Scientist: The target is a GrpB family protein with this sequence: MKFLSPDKYQQHCNARFDYYLIQVGRLLPTARVEHVGSSSIPGTISKGDLDILVGVEAHELEASVRVLLTLGFQEKKNTLRTRELCMLESTSEDVAFQVVAIGSEFECFLGFRDRLRAFPDLVIQYNELKKSCEGLSHDEYREKKSTFIEHVLTQALIG

The starting design is a 65-residue minibinder: ETPEELAERLRRELRRLARARRERRRRRRRRDDDDDDDDDEEIDRRLRAAIRAWAKLLVYVFDFP

What is the site like?

Colleague: The binder's two helices and short terminal loop meet hydrophobic target residues, including L80, F106, F109 and I149, along with charged ones such as K76, E105 and E150. All structures and binding effects here are computed predictions, not laboratory measurements.

Scientist: What does L57N+F64H do to the starting design?

Colleague: It is predicted to be very damaging, leaving no reliable placement on the target. L57 in helix 2 only grazes target L80, but F64 in the loop nestles against target F109, F112 and I149. Both replacements are more polar, and histidine probably suits that oily patch poorly, though the pair doesn't isolate it.

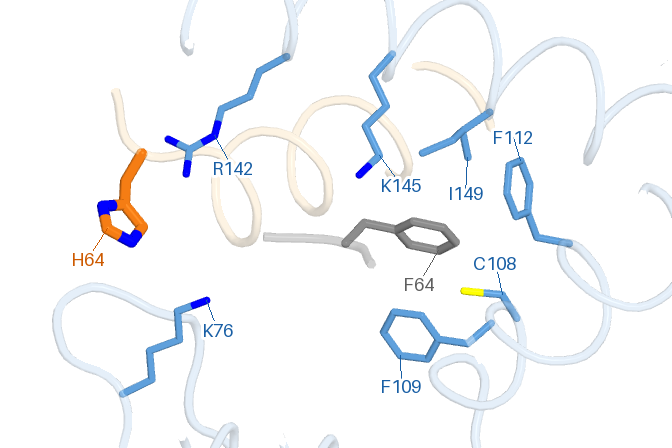
F64H, overlaid on the earlier pose near target F109, F112 and I149, with the old side chain gray, the new one orange and target residues blue. Throughout, dashed lines are the polar contacts of just the one model drawn; only those that persist from model to model count as bonds in the text.

Scientist: How about R15I+R21Y+R48H+F62E?

Colleague: The calculation strongly disfavors it and finds no convincing complex. In the starting design, the three arginines touch target E105, I158 and T154, while F62, at the end of helix 2, lies against target L85, M87 and F109. Burying a charge there could be costly, but any of the four may contribute.

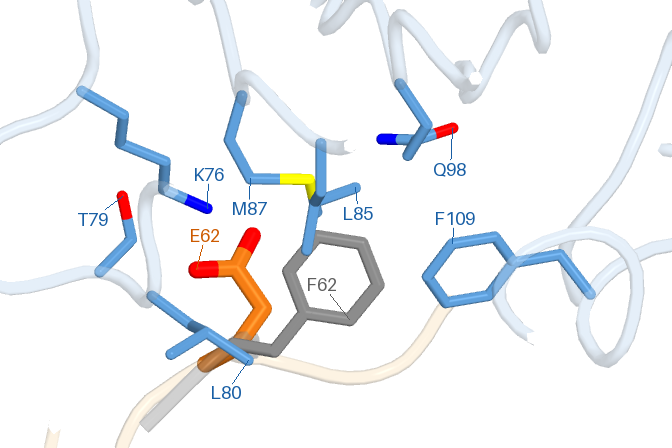
F62E with target L80, L85, M87 and F109.

Scientist: And R15E+F62Y+D63L+P65V?

Colleague: By the model, that variant is far less likely to bind, and its position is uncertain. R15E puts an acid where arginine pairs with target E105, and D63L removes the charge that pairs with target K76. Those losses may matter, as may reshaping binder positions 62 and 65, both beside target F109.

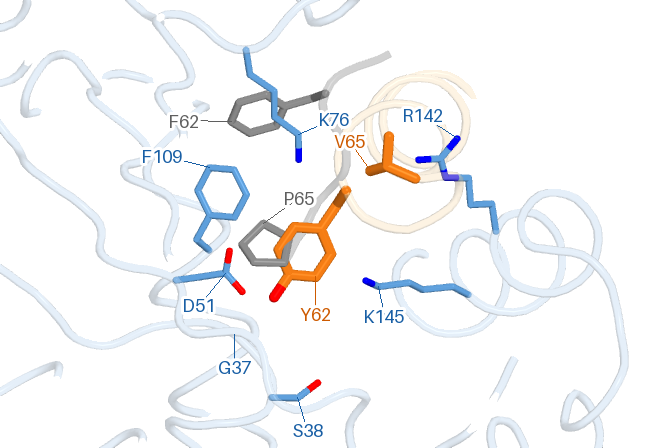
P65V and F62Y, overlaid on the earlier pose near target G37, D51 and F109.

Scientist: What about F64S alone?

Colleague: It is expected to hurt, and no dependable pose emerges. Serine could still make the backbone hydrogen bond to target K145, so the likelier problem is losing the ring that covers target F109, F112 and I149.

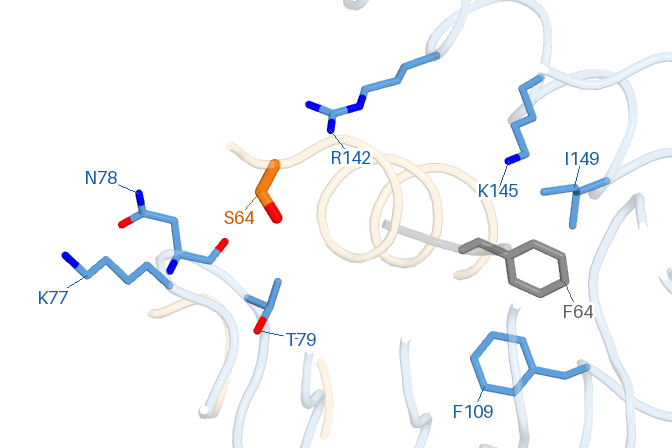
F64S, overlaid on the earlier pose near target F109, K145 and I149.

Scientist: What happens with V61E?

Colleague: The predicted effect is positive, and this becomes the current lead. Near the end of helix 2, glutamate gives up valine's packing against target L80 but keeps the backbone hydrogen bond to it. Binder L58 gains target F106, while binder F62 trades target M87 and F109 for T82 and F106. The benefit may come from that repacking, since glutamate adds no salt bridge.

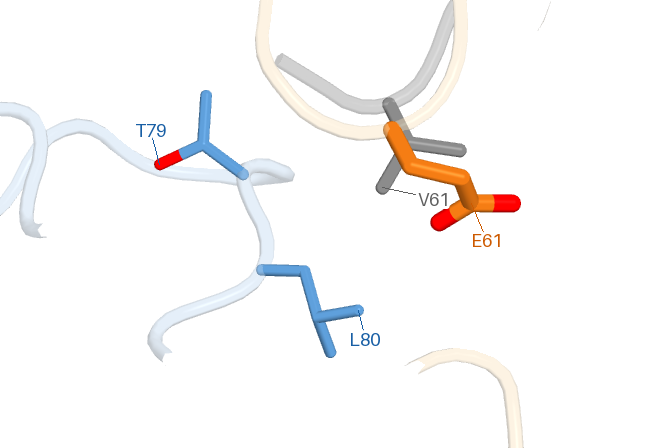
V61E beside target T79 and L80.

Scientist: With E61 in place, what does R48D+F64M do?

Colleague: It is disfavored by the calculation. In helix 2, the short aspartate only brushes target I158, which R48 rests against. Methionine preserves the contacts of F64, though perhaps less snugly than a ring. Binder R11 also loses its salt bridge to target E105. Neither substitution can be blamed alone.

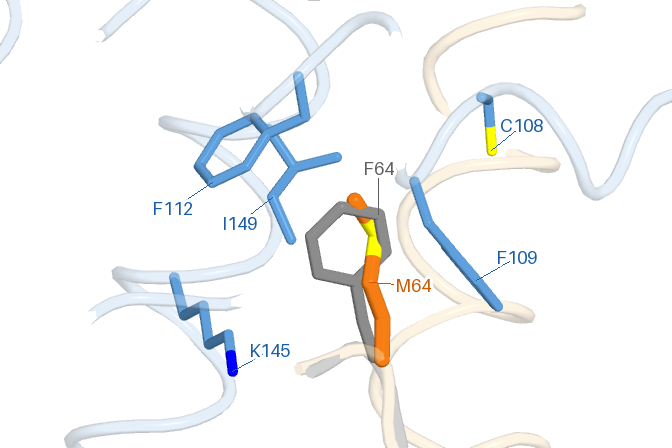
F64M among target F109, F112, K145 and I149.

Scientist: And A55P?

Colleague: The predicted effect is strongly negative. A55 sits within helix 2, close against target I149 and E150. Proline keeps only the E150 contact, and the binder shifts, losing the links from its R11 to target E105. Proline lacks the amide hydrogen a helix needs, so distortion is a plausible cause.

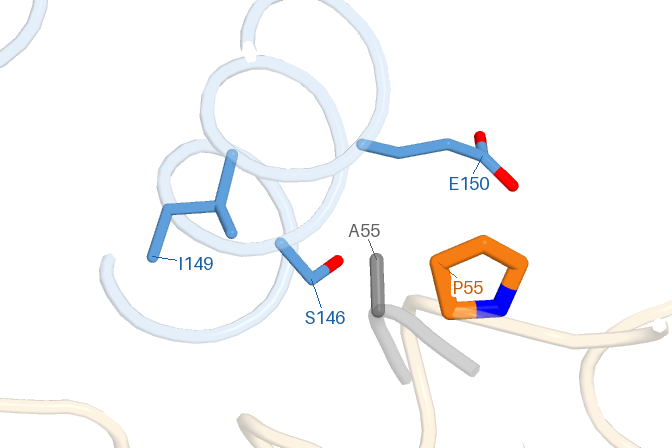
A55P facing target S146, I149 and E150.

Scientist: How does R15L+D44E fare?

Colleague: It is less likely to bind, by the model. The longer E44 in helix 2 reaches target I158, but L15 in helix 1 loses arginine's salt bridge to target E105 and finds no steady partner. That loss may outweigh the added contact.

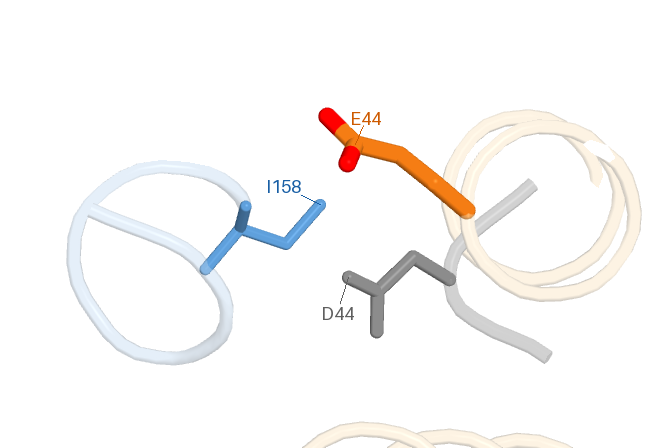
D44E beside target I158.

Scientist: What about I51L?

Colleague: It is predicted to be tolerated, with little change, so the current lead keeps isoleucine. From helix 2, I51 touches target E150, L153, T154 and L157. Leucine retains only the latter two, but its similar size and hydrophobicity apparently suffice.

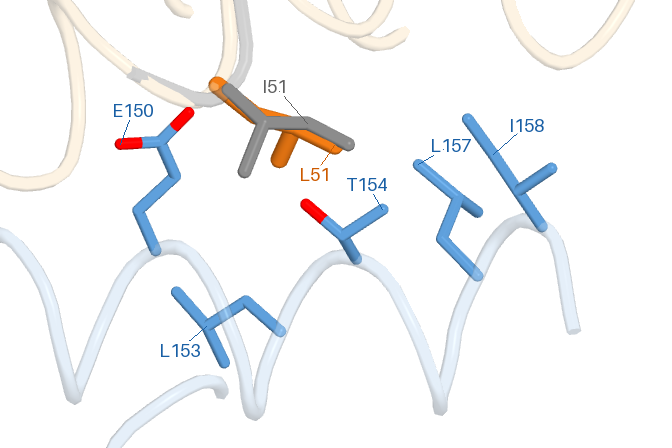
I51L with target E150, L153, T154 and L157.

Scientist: And D44E+R52Y+A55E+K56H, all in helix 2?

Colleague: That set is expected to hurt badly, with no trustworthy arrangement of the complex. R52Y removes a salt bridge to target E150, and A55E puts a larger, negative side chain beside that same acid. Crowding and repulsion are reasonable suspects, although the four effects can't be separated.

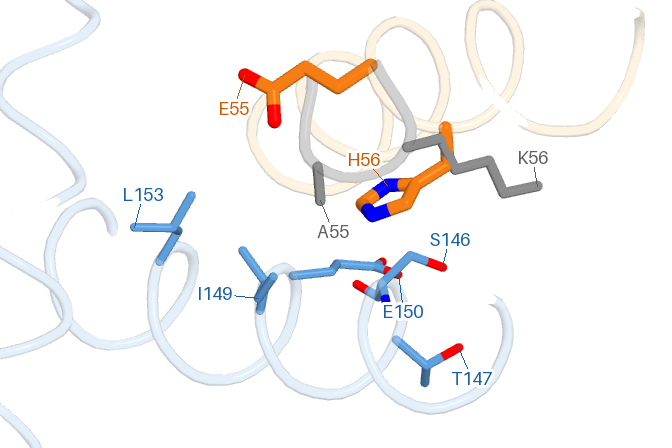
A55E and K56H, overlaid on the earlier pose near target S146, I149 and E150.

Scientist: What comes of R11P+I51L+L58M+D63F?

Colleague: The calculation disfavors it. Binder R11 loses its salt bridges to target E84 and E105, and proline may strain helix 1. F63 meets target R142 instead of pairing with K76 as aspartate does, and M58 lacks leucine's contact with target F109. Since I51L is tolerated alone, suspicion falls on the other three.

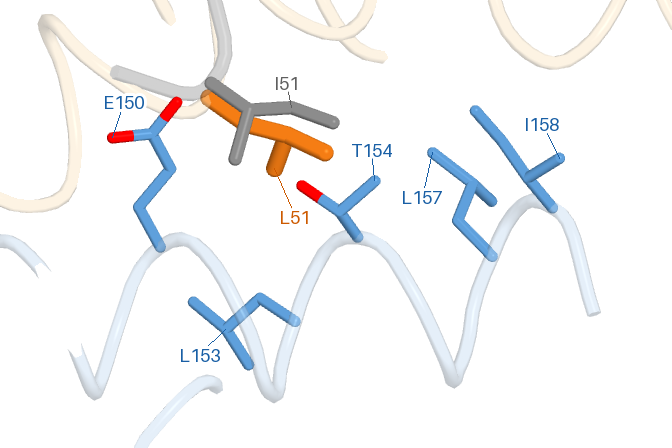
I51L in this combination, with target L153, T154 and L157.

Scientist: How about I51T+E61N+F62L+D63L?

Colleague: The predicted effect is negative. The smaller, polar T51 holds only target L153, and N61 loses the backbone hydrogen bond to target L80. L62 leaves the patch around target L80 and L85, and L63 moves in, without aspartate's salt bridge to target K76. This rearranged end seems a poorer fit, though T51 may share responsibility.

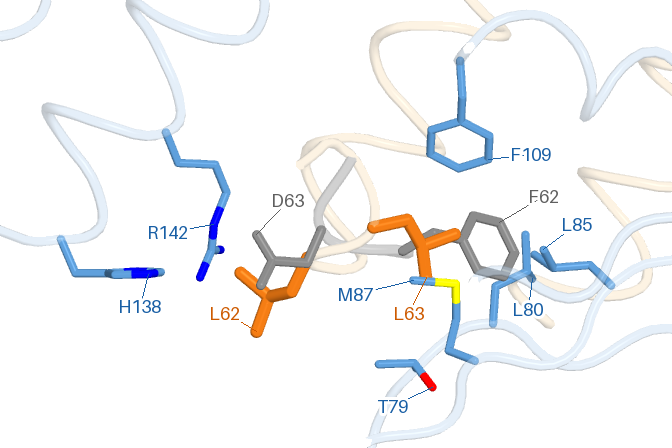
F62L and D63L near target L80, L85 and M87, with the old binder overlaid on the new pose.

Scientist: What does P65G do?

Colleague: It is predicted to be highly damaging. The terminal proline fits against target V36, D51, Q98 and F109, whereas glycine makes just a backbone hydrogen bond to target Y126. The ring probably supplies both contact surface and stiffness to the loop.

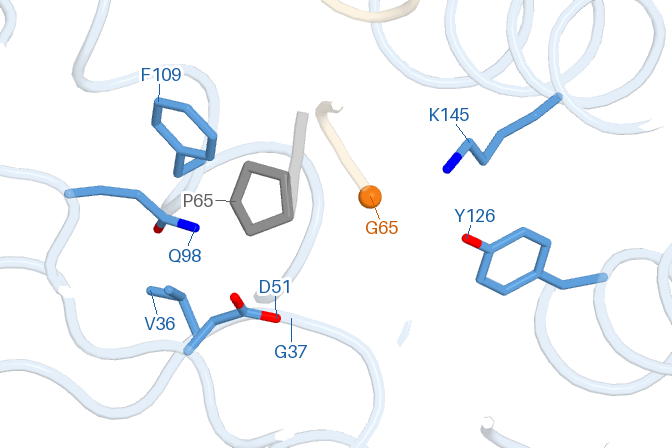
P65G with target V36, D51, Q98, F109 and Y126.

Scientist: And E61Q+P65T?

Colleague: The model makes it much less likely to bind. Q61 touches target L80 but loses the backbone hydrogen bond, and T65 has no lasting contact. That fits a need for the terminal proline, although the change at 61 could also contribute.

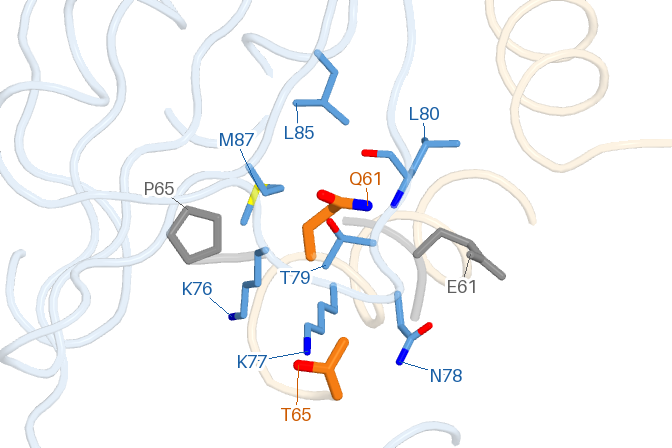
P65T and E61Q with target K76, T79 and L80, the old binder overlaid on the new pose.

Scientist: What about E4R+A18Q in helix 1?

Colleague: The pair is predicted to be advantageous and joins V61E in the current lead. Binder position 4 moves from target T82 to L80, and Q18 just reaches target L157, where alanine has no steady contact. Yet R4 also sits near the like charge of target R83, so the contacts don't clearly explain the gain.

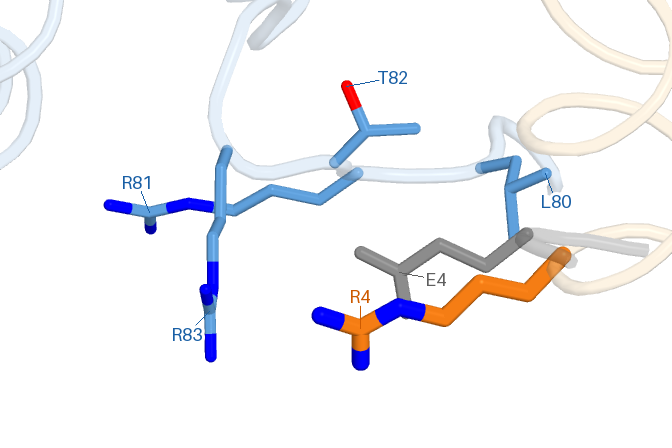
E4R near target L80, T82 and R83.

Scientist: On that background, what does R11A+D44V+K56R+F62V do?

Colleague: It is expected to help, and all four enter the current lead. R56 forms a salt bridge with target E143, which lysine hardly reaches, and V44 settles against target I158, which aspartate only skims. V62 keeps target L80 and L85 while exchanging T82 and F106 for M87 and F109. A11 still touches target E105 but loses the salt bridge to E84. The new pairing and hydrophobic contacts may outweigh that, but no single substitution can take the credit.

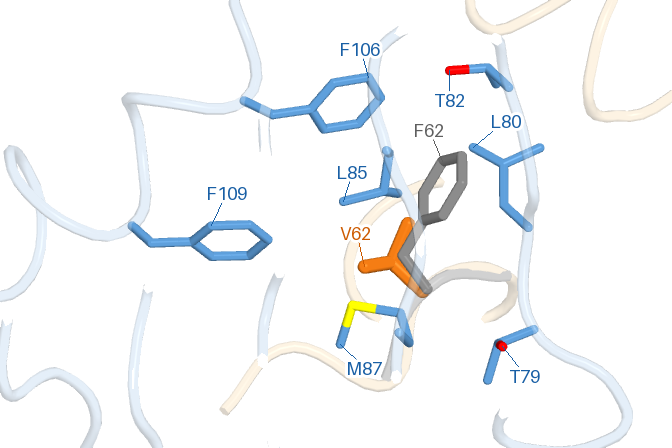
F62V among target L80, L85, M87 and F109.

Scientist: And D37E?

Colleague: The predicted effect is about neutral, and the current lead stays as it is. Neither acid makes steady contact with the target from this part of helix 2, and the charge is unchanged, which probably explains the indifference.

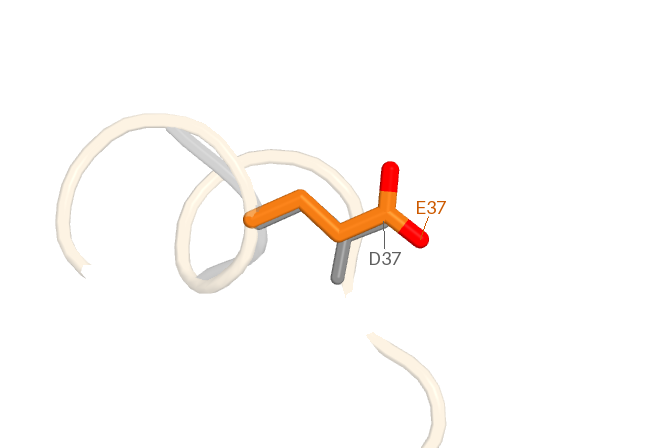
D37E, with no target residue close enough to be drawn.

Scientist: What happens with A53G+Y60F?

Colleague: It is strongly disfavored by the calculation, which cannot place the binder with confidence. Y60 lies against target R142 and E143 and hydrogen-bonds to E143, and phenylalanine lacks its hydroxyl. A53 has no steady target contact, but glycine could loosen helix 2. Either or both may be responsible.

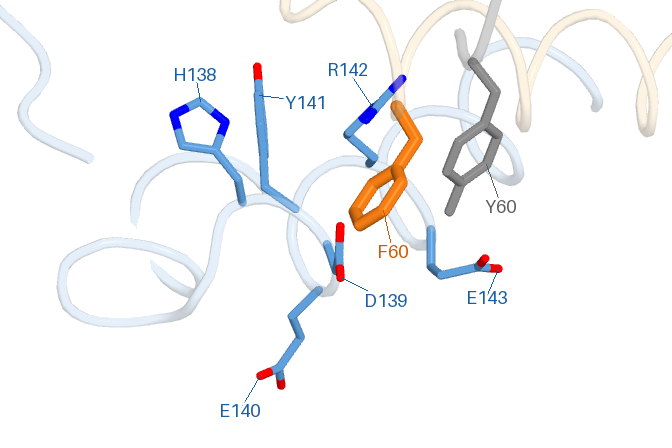
Y60F, overlaid on the earlier pose near target D139, R142 and E143.

Scientist: Which design is best overall?

Colleague: The one carrying E4R+R11A+A18Q+D44V+K56R+V61E+F62V. By the model, it is far more likely to bind than the start, and its interface is confidently predicted. Its sequence is: ETPRELAERLARELRRLQRARRERRRRRRRRDDDDDDDDDEEIVRRLRAAIRAWARLLVYEVDFP

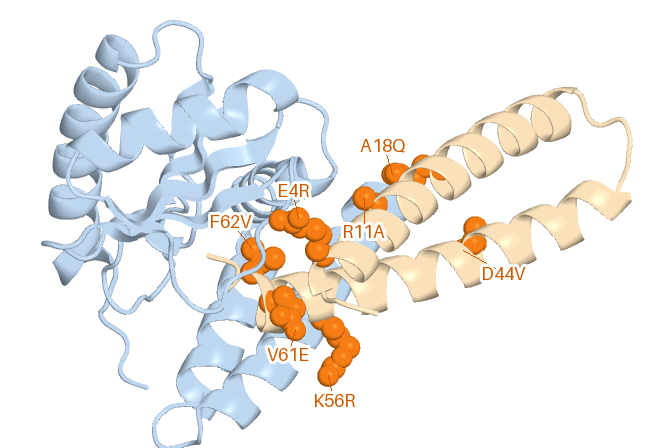
The whole final complex, with the target pale blue, the binder pale orange and side chains that differ from the start as orange spheres.

Scientist: So what does this target want from a binder?

Colleague: The predictions favor a loop ending in F64 and P65, with the aromatic ring against target F109, F112 and I149 and the proline against target D51, Q98 and F109. In helix 2, they favor a small alanine at 55 and isoleucine or leucine at 51, facing the target's helix from I149 to I158. Glutamate is preferred to valine at binder 61, with its backbone bonded to target L80. Single substitutions support each of these choices.

Evidence from combinations is less direct. It favors hydrophobic side chains at binder 44 and 62, where valine suffices, and polar partners around them: binder R52 for target E150, binder R56 and Y60 for target E143, and binder D63 for target K76. Binder W54 and L58 cover target F106, though neither is varied alone.

The predictions argue against polar residues in the hydrophobic patches, proline or possibly glycine inside the helices, acids facing target E105 or E150, and replacing the terminal proline.